# Redesigning a minibinder for 5-formyltetrahydrofolate cyclo-ligase

The target is 5-formyltetrahydrofolate cyclo-ligase from Bacteroidales.

Target sequence: MATKTDIRRDIRQLKRMLTDEQKAIAASKCFSRLEQCQEFIDADRILVYASLPDEISTDEFISRWYGRKQIFLPRVNGDDLDILPYRPGDTAEGAFGIDEPTGNECRDISEIDLVVVPAMAFDRRGNRLGRGRGFYDRLLHNATCPLIGAAYAIQIVEHIPAEPHDIKIPTIVTDEETIRIQQYGISNS

Starting binder: MSEEEYEEALDWARVLLEYELKKNGISEDELDENKEIVEKRMKKIAKEVGVDFEDFKEAYLEYVKEQ

The two are predicted to dock like this:
Amino acid sequence: MATKTDIRRDIRQLKRMLTDEQKAIAASKCFSRLEQCQEFIDADRILVYASLPDEISTDEFISRWYGRKQIFLPRVNGDDLDILPYRPGDTAEGAFGIDEPTGNECRDISEIDLVVVPAMAFDRRGNRLGRGRGFYDRLLHNATCPLIGAAYAIQIVEHIPAEPHDIKIPTIVTDEETIRIQQYGISNS
Amino acid sequence: MSEEEYEEALDWARVLLEYELKKNGISEDELDENKEIVEKRMKKIAKEVGVDFEDFKEAYLEYVKEQ
């Protein structure tokens, strides 16, 4: 059984093998699949991550849908994430040296129609391996809206060790497929 | 801090460094040429993340060599 450390190391190595062209194609395919999901079609207010270099890119998705959907980005505030509107050119260097949205118009998770969730890895049971800081687990604790994970196909692993309080992600989009995890109580067959 | 938590912190530090390098147009092939500025940024990141600079530097250089 692979440990979290083993999974992170293996995923890191696999991602390094991707060229910039491969990453761009994968991002296009992944977000095209997201755009076909009913959860996205129905959503007006969308919280999406601003991709770091090792995450499947949201740059084209954000650019395409800005002005057509209400796009929100996370901002680090201590141990938590604030939810702020995305506005082109309205960013400043924030926590950890990452460019983040500015302003005071923080929104509550209850106002969000869809969250697009990053990860180090996902498995086919809806488990998510994050960076170990718990930001998304805390942010999404009270979320009632749909959650969709976005990742490269190579980030789908066989098994992720899970804690009882970890958030489950019921739908995952990758450059190769859309994974729908049967939710307990709905798919009790 | 557990060993697992420390490795997670080192990995986060690497991601932050990669963000900074990309933002400043510094590729992995140019690390030696830009040693002073790269190390200055590594020290700042190590402090913010809560890891030892030498641990981070060693881990990052090993990571770069794994290609």

All structures here are computed rather than measured, so read every effect on binding as a prediction.

## Step 1: V15K

Binder V15, on helix 1, rests against target L52, D54 and R131. The predicted effect of V15K is a large impairment.

The variant has no reliable placement on the target. Lysine is probably too long and too polar for the space that valine fills. The starting binder remains the best design so far.

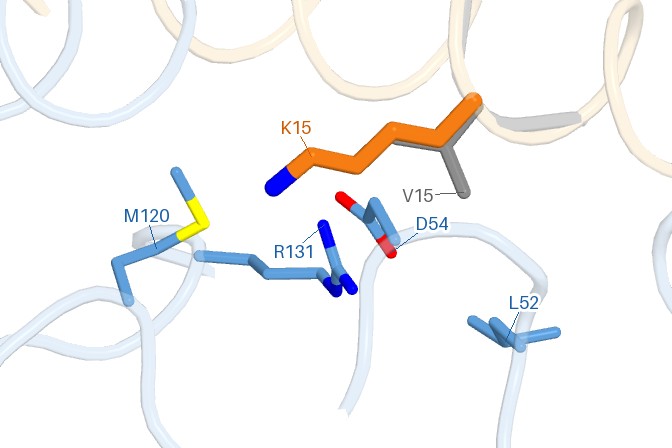
V15K laid onto the earlier pose, with the old side chain gray, the new one orange, and target L52, D54, M120 and R131 blue. Each close-up shows one of several predicted models, with close polar atoms joined by dashes; only those that persist from model to model count as bonds in the text.

## Step 2: E5K/A9N

Neither E5 nor A9, early in binder helix 1, keeps steady contact with the target. Compared with the best design so far, E5K/A9N produces tighter predicted binding.

Binder K5 hydrogen-bonds to the backbone of target G132, despite lying near the like charge of target R133, and binder N9 hydrogen-bonds to that arginine. These bonds may anchor the helix to the target loop, though neither change can be credited alone. Both are carried forward.

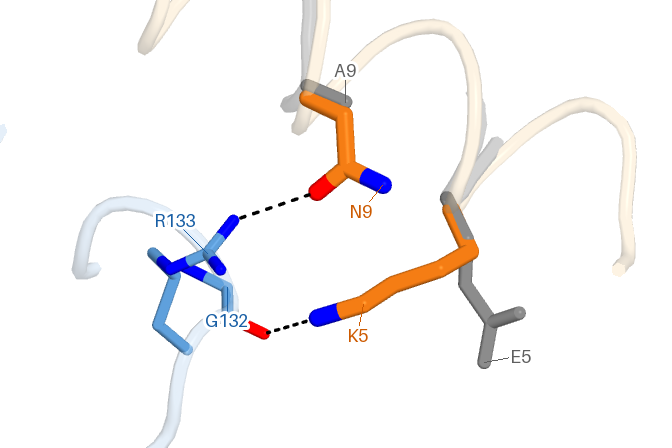
E5K/A9N with target G132 and R133.

## Step 3: L16P/Y19E

In binder helix 1, L16 lies against target F96 and I98. Binder Y19 touches target L52, P53 and I98 and hydrogen-bonds to D99. With L16P/Y19E, predicted affinity is greatly diminished.

No dependable bound arrangement emerges. Proline may break the helix, while glutamate puts a charge where a ring covered nonpolar surface, and either could suffice. Both are discarded.

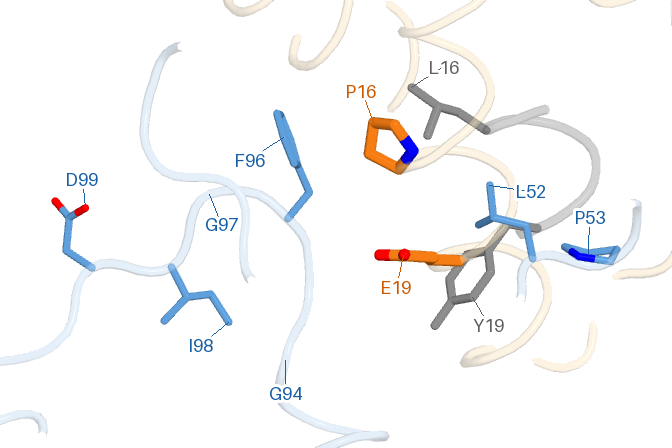
L16P/Y19E with target residues including L52, P53, F96, I98 and D99.

## Step 4: N9W

Binder N9 hydrogen-bonds to target R133. Variant N9W is predicted to be affinity-lowering.

Tryptophan leans on the arginine without that bond. Some contacts appear elsewhere, but binder Y19 loses its bond to the side chain of target D99. A small polar residue seems to suit this spot better than a bulky ring, and N9 stays.

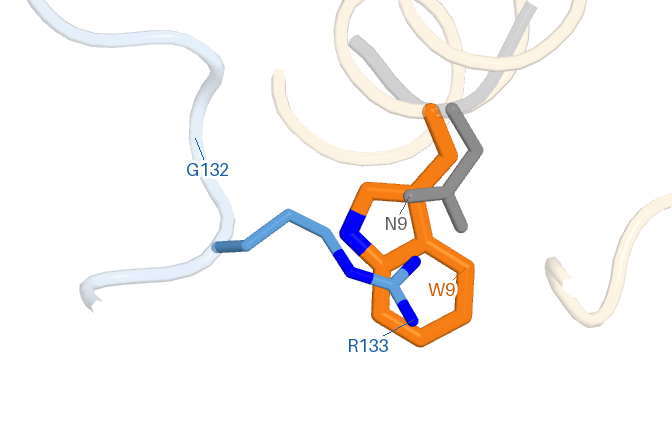
N9W beside target G132 and R133.

## Step 5: E4R/E20R

On binder helix 1, E4 only grazes target K4 and T5, while E20 sits near the like charge of target E93. The modeled verdict on E4R/E20R is a probable impairment.

Binder R4 hardly reaches target T5. Binder R20 forms salt bridges with target E93 and D99 and bonds to the G97 backbone, but binder K23 loses its bridge to E93. The new R20 may compete with K23, or R4 may be unwelcome beside a basic target helix. Neither is kept.

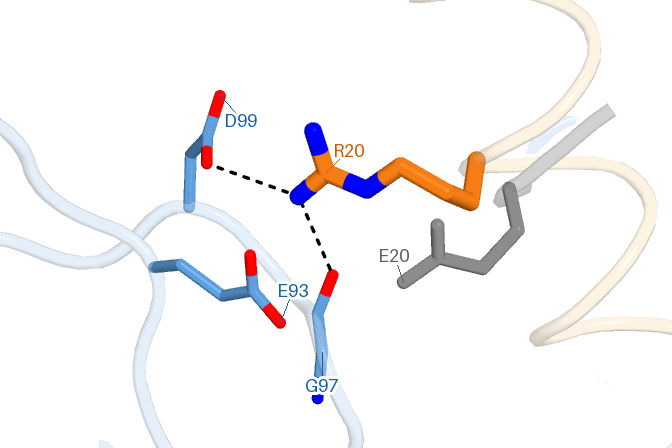
E20R with target E93, G97 and D99.

## Step 6: A59L

A59, on binder helix 3, has no lasting contact with the target. A59L produces predicted binding about equivalent to that of the best design so far.

Leucine does not engage the target either, which likely explains the result, although a salt bridge appears elsewhere between binder R14 and target D54. The change is not adopted.

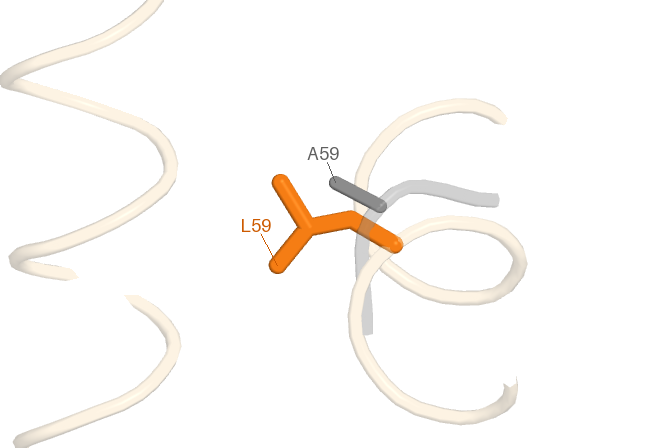
A59L, with no target residue near enough to draw.

## Step 7: E8Y/V15Y

Binder E8, on helix 1, lies along target R8 and forms a salt bridge with it. Binder V15 sits against target L52, D54 and R131. Predicted affinity for E8Y/V15Y falls far below that of the best design so far.

The binder's position becomes uncertain. Together with step 1, this suggests that position 15 has little room for large side chains, but this pair cannot exclude a cost from E8Y. Both are dropped.

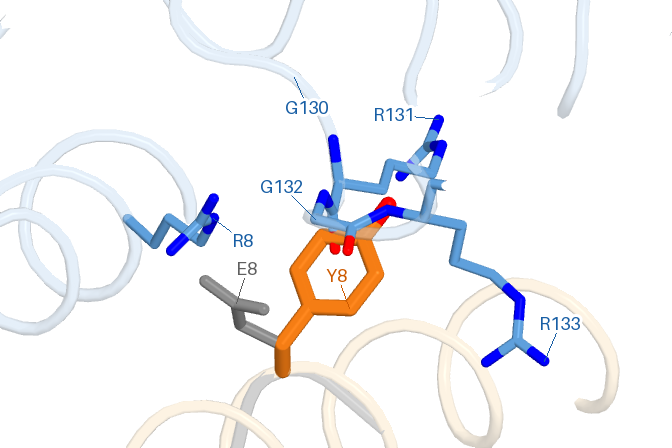
E8Y laid onto the earlier pose, with target R8 and G130 through R133.

## Step 8: K23G

K23, late in binder helix 1, forms salt bridges with target E93 and D99. Variant K23G is computed to be affinity-lowering.

The binder adopts a different pose, in which glycine merely brushes target D90 and T91. Losing the charged anchor probably matters, and glycine may also loosen the helix. K23 is retained.

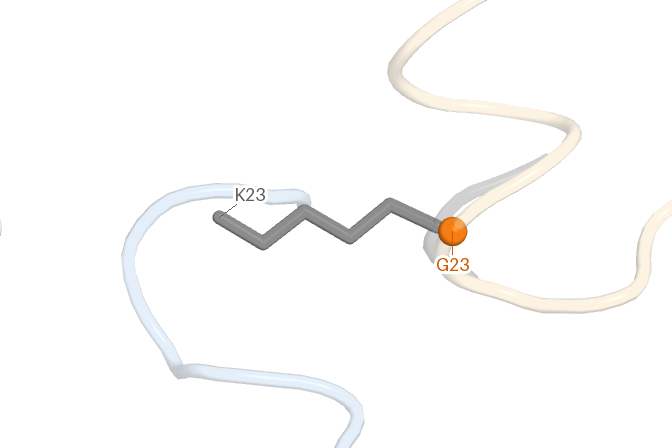
K23G, with the old binder laid onto the new pose and no target residue close enough to draw.

## Step 9: D11W

Binder D11, on helix 1, pairs with the opposite charge of target R12. For D11W, the prediction is a probable impairment.

Tryptophan lies against that arginine, while binder R14 loses its packing there and binder W12 loses target I98. Binder E7 gains a salt bridge to target R9, but the new contacts apparently do not repay the lost ones. D11 stays.

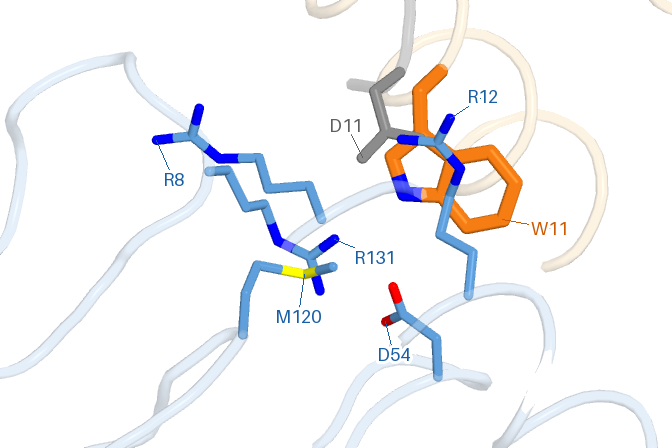
D11W among target R8, R12, D54, M120 and R131.

## Step 10: E4R/V49R

Binder E4 skims target K4 and T5, and V49, on binder helix 2, presses against target F96. E4R/V49R produces far looser predicted binding than the best design so far.

No convincing pose is found. Arginine at 49 would replace a nonpolar contact and bring positive charge toward target R133. That is a plausible cause, but E4R also featured in the loss at step 5 and may contribute. The pair is set aside.

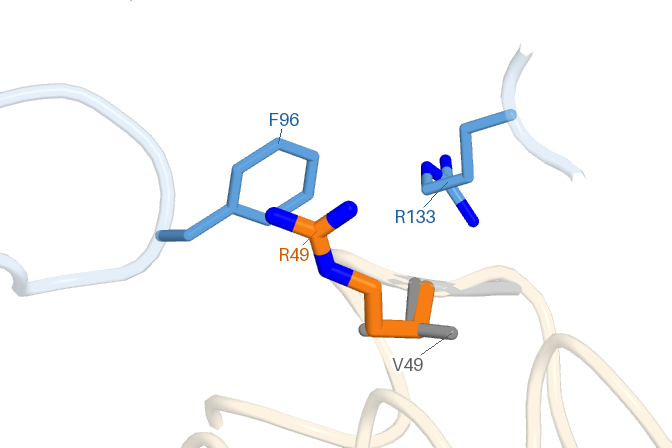
V49R laid onto the earlier pose, with target F96 and R133.

## Step 11: K23A

Binder K23, the partner of target E93 and D99, now becomes alanine. With K23A, predicted affinity is diminished.

The pose shifts, leaving alanine just within reach of target T91, and binder R14, V15 and Y19 each lose contact with a target side chain. Alanine favors helices yet also falls short, so the missing lysine probably explains step 8 better than glycine's flexibility does. K23 stays again.

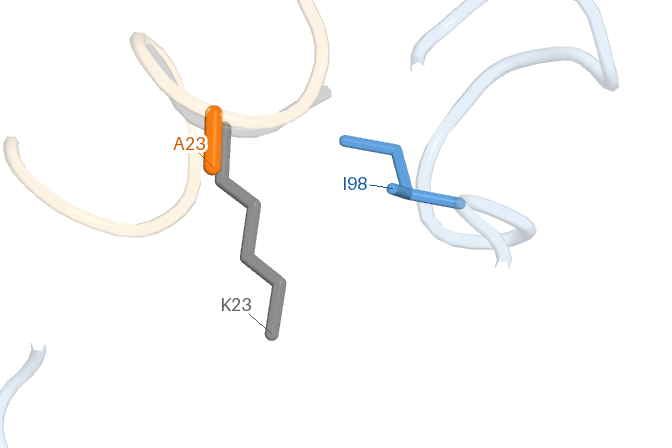
K23A near target I98, with the old binder laid onto the new pose.

## Step 12: R14A/L16M

Binder R14, on helix 1, touches target R12 despite their like charges, and binder L16 contacts target F96 and I98. Variant R14A/L16M is predicted to be strongly affinity-lowering.

Alanine makes no steady contact, and methionine keeps only F96. Binder V15 also loses target D54, and binder Y63 loses its hydrogen bond to target R16. Lost packing seems to outweigh any relief from repulsion, though the two changes cannot be separated. Neither is kept.

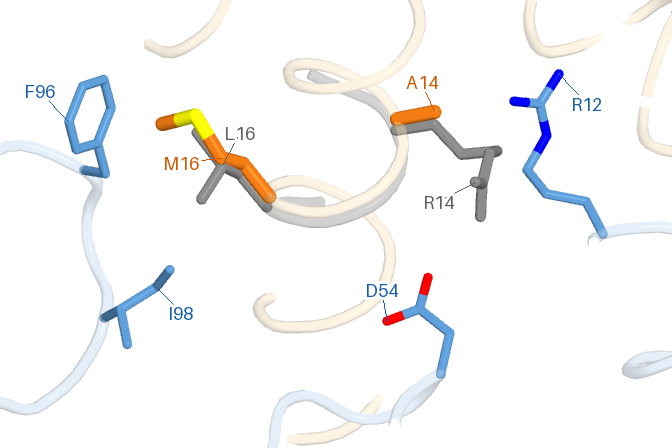
R14A/L16M with target R12, D54, F96 and I98.

## Step 13: E20F

Binder E20 holds its negative charge close to target E93. The modeled verdict on E20F is a probable improvement.

Phenylalanine makes no steady target contact itself. Binder R41 gains a salt bridge to target E93, and binder Y63 gains a backbone hydrogen bond with target R16. Relief from repulsion may help, but step 5 shared that relief and both gains, so the contacts are an incomplete explanation. The difference may be that binder K23 is undisturbed here, or that E4R is absent. E20F is carried forward.

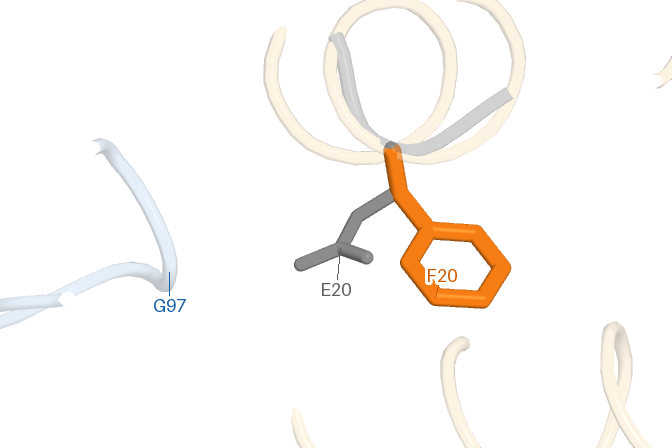
E20F near target G97.

## Step 14: W12R

W12, on binder helix 1, nestles among target L52, F96, I98, R131 and R133. Compared with the best design so far, W12R produces much looser predicted binding.

The new arginine loses that packing and faces the like charge of target R133, while binder N9, V15 and Y19 each give up a contact. A pocket of nonpolar groups and arginines appears poorly suited to another positive charge. The change is discarded.

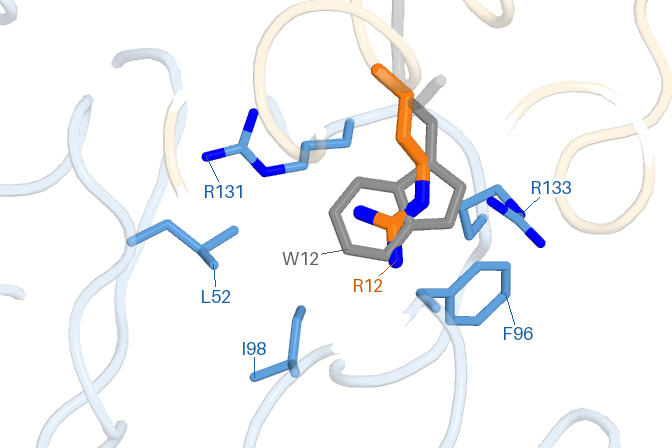
W12R amid target L52, F96, I98, R131 and R133.

## Step 15: W12F

Binder W12, which spans target L52, F96, I98, R131 and R133, now becomes phenylalanine. With W12F, predicted affinity improves over the best design so far.

The smaller ring keeps F96, R131 and R133 but releases L52 and I98. Binder V15 loses target R131, and binder E28 loses its bridge to target R16. These contacts do not explain the gain, though phenylalanine may simply fit with less strain. W12F is carried forward.

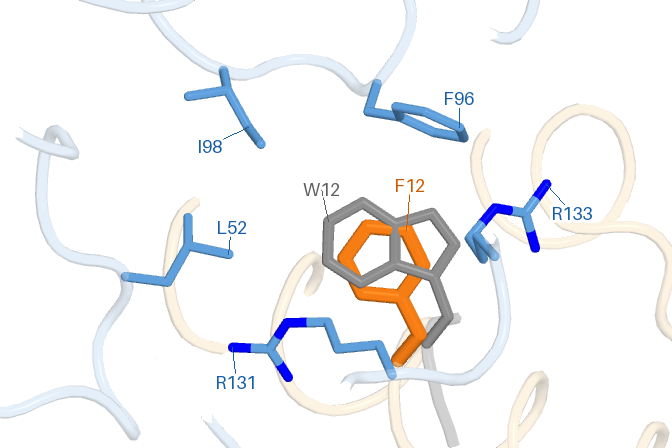
W12F amid target L52, F96, I98, R131 and R133.

## Step 16: N9D/F12W

Binder N9 hydrogen-bonds to target R133, and binder F12 touches target F96, R131 and R133. Variant N9D/F12W is expected to be affinity-lowering.

Aspartate forms a salt bridge with target R133, and tryptophan regains target L52 and I98. Undoing step 15 could account for the loss, so the effect of N9D itself is unresolved. N9 and F12 stay.

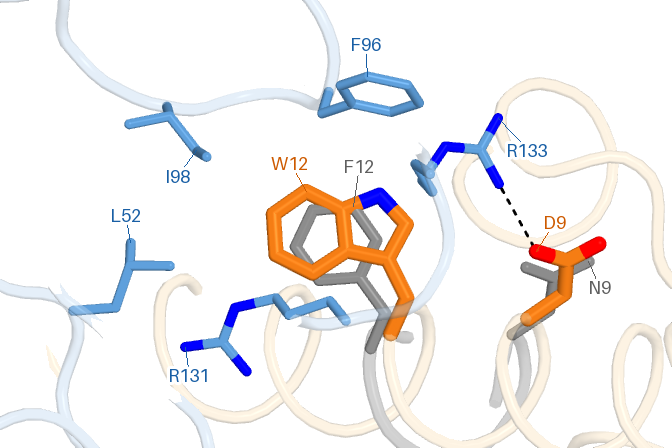
N9D/F12W with target L52, F96, I98, R131 and R133.

## Step 17: E8Y

Binder E8 meets target R8 through both packing and a salt bridge. For E8Y alone, the prediction is a probable wash.

Tyrosine still lies against the arginine, and its ring may compensate for the lost bridge. This points to V15Y as the likelier problem in step 7, although the binder has since changed. E8Y is not adopted.

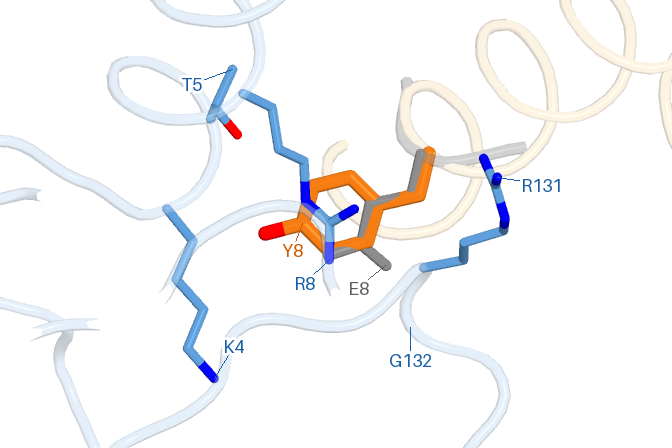
E8Y with target K4, T5, R8, R131 and G132.

## What this target wants from a binder

The best design overall comes from step 15 and carries E5K/A9N/W12F/E20F. It is predicted to bind far better than the start, with a confidently modeled interface.

Final binder: MSEEKYEENLDFARVLLEYFLKKNGISEDELDENKEIVEKRMKKIAKEVGVDFEDFKEAYLEYVKEQ

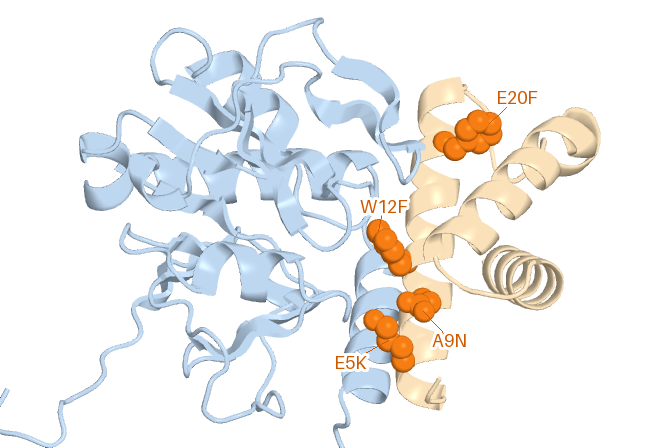
The final complex, with the target pale blue, the binder pale orange and the side chains that differ from the start as orange spheres.

The predictions favor an uncharged core on binder helix 1. Position 12 does best with an aromatic ring against target F96, R131 and R133, with phenylalanine ahead of tryptophan. Position 15 favors compact valine against target L52 and D54. Binder L16, Y19 and helix 2's V49 complete the nonpolar surface and appear worth keeping, though each was changed only as part of a pair.

Around this core, the predictions favor complementary polar groups: binder D11 opposite target R12, binder K23 opposite target D99, and the binder's K5 and N9 together at target G132 and R133. Binder position 20, near target E93, fares better with neutral phenylalanine than with glutamate. Positions 8 and 59 tolerate the changes tried.

They disfavor long or charged residues at binder position 15, arginine at 12, tryptophan at 9 or 11, and trimming K23. Proline within helix 1 and charges at 19 or 49 are also suspect. Extra modeled contacts alone are a poor guide, since the smaller ring at 12 touches less of the target and is still predicted to bind better.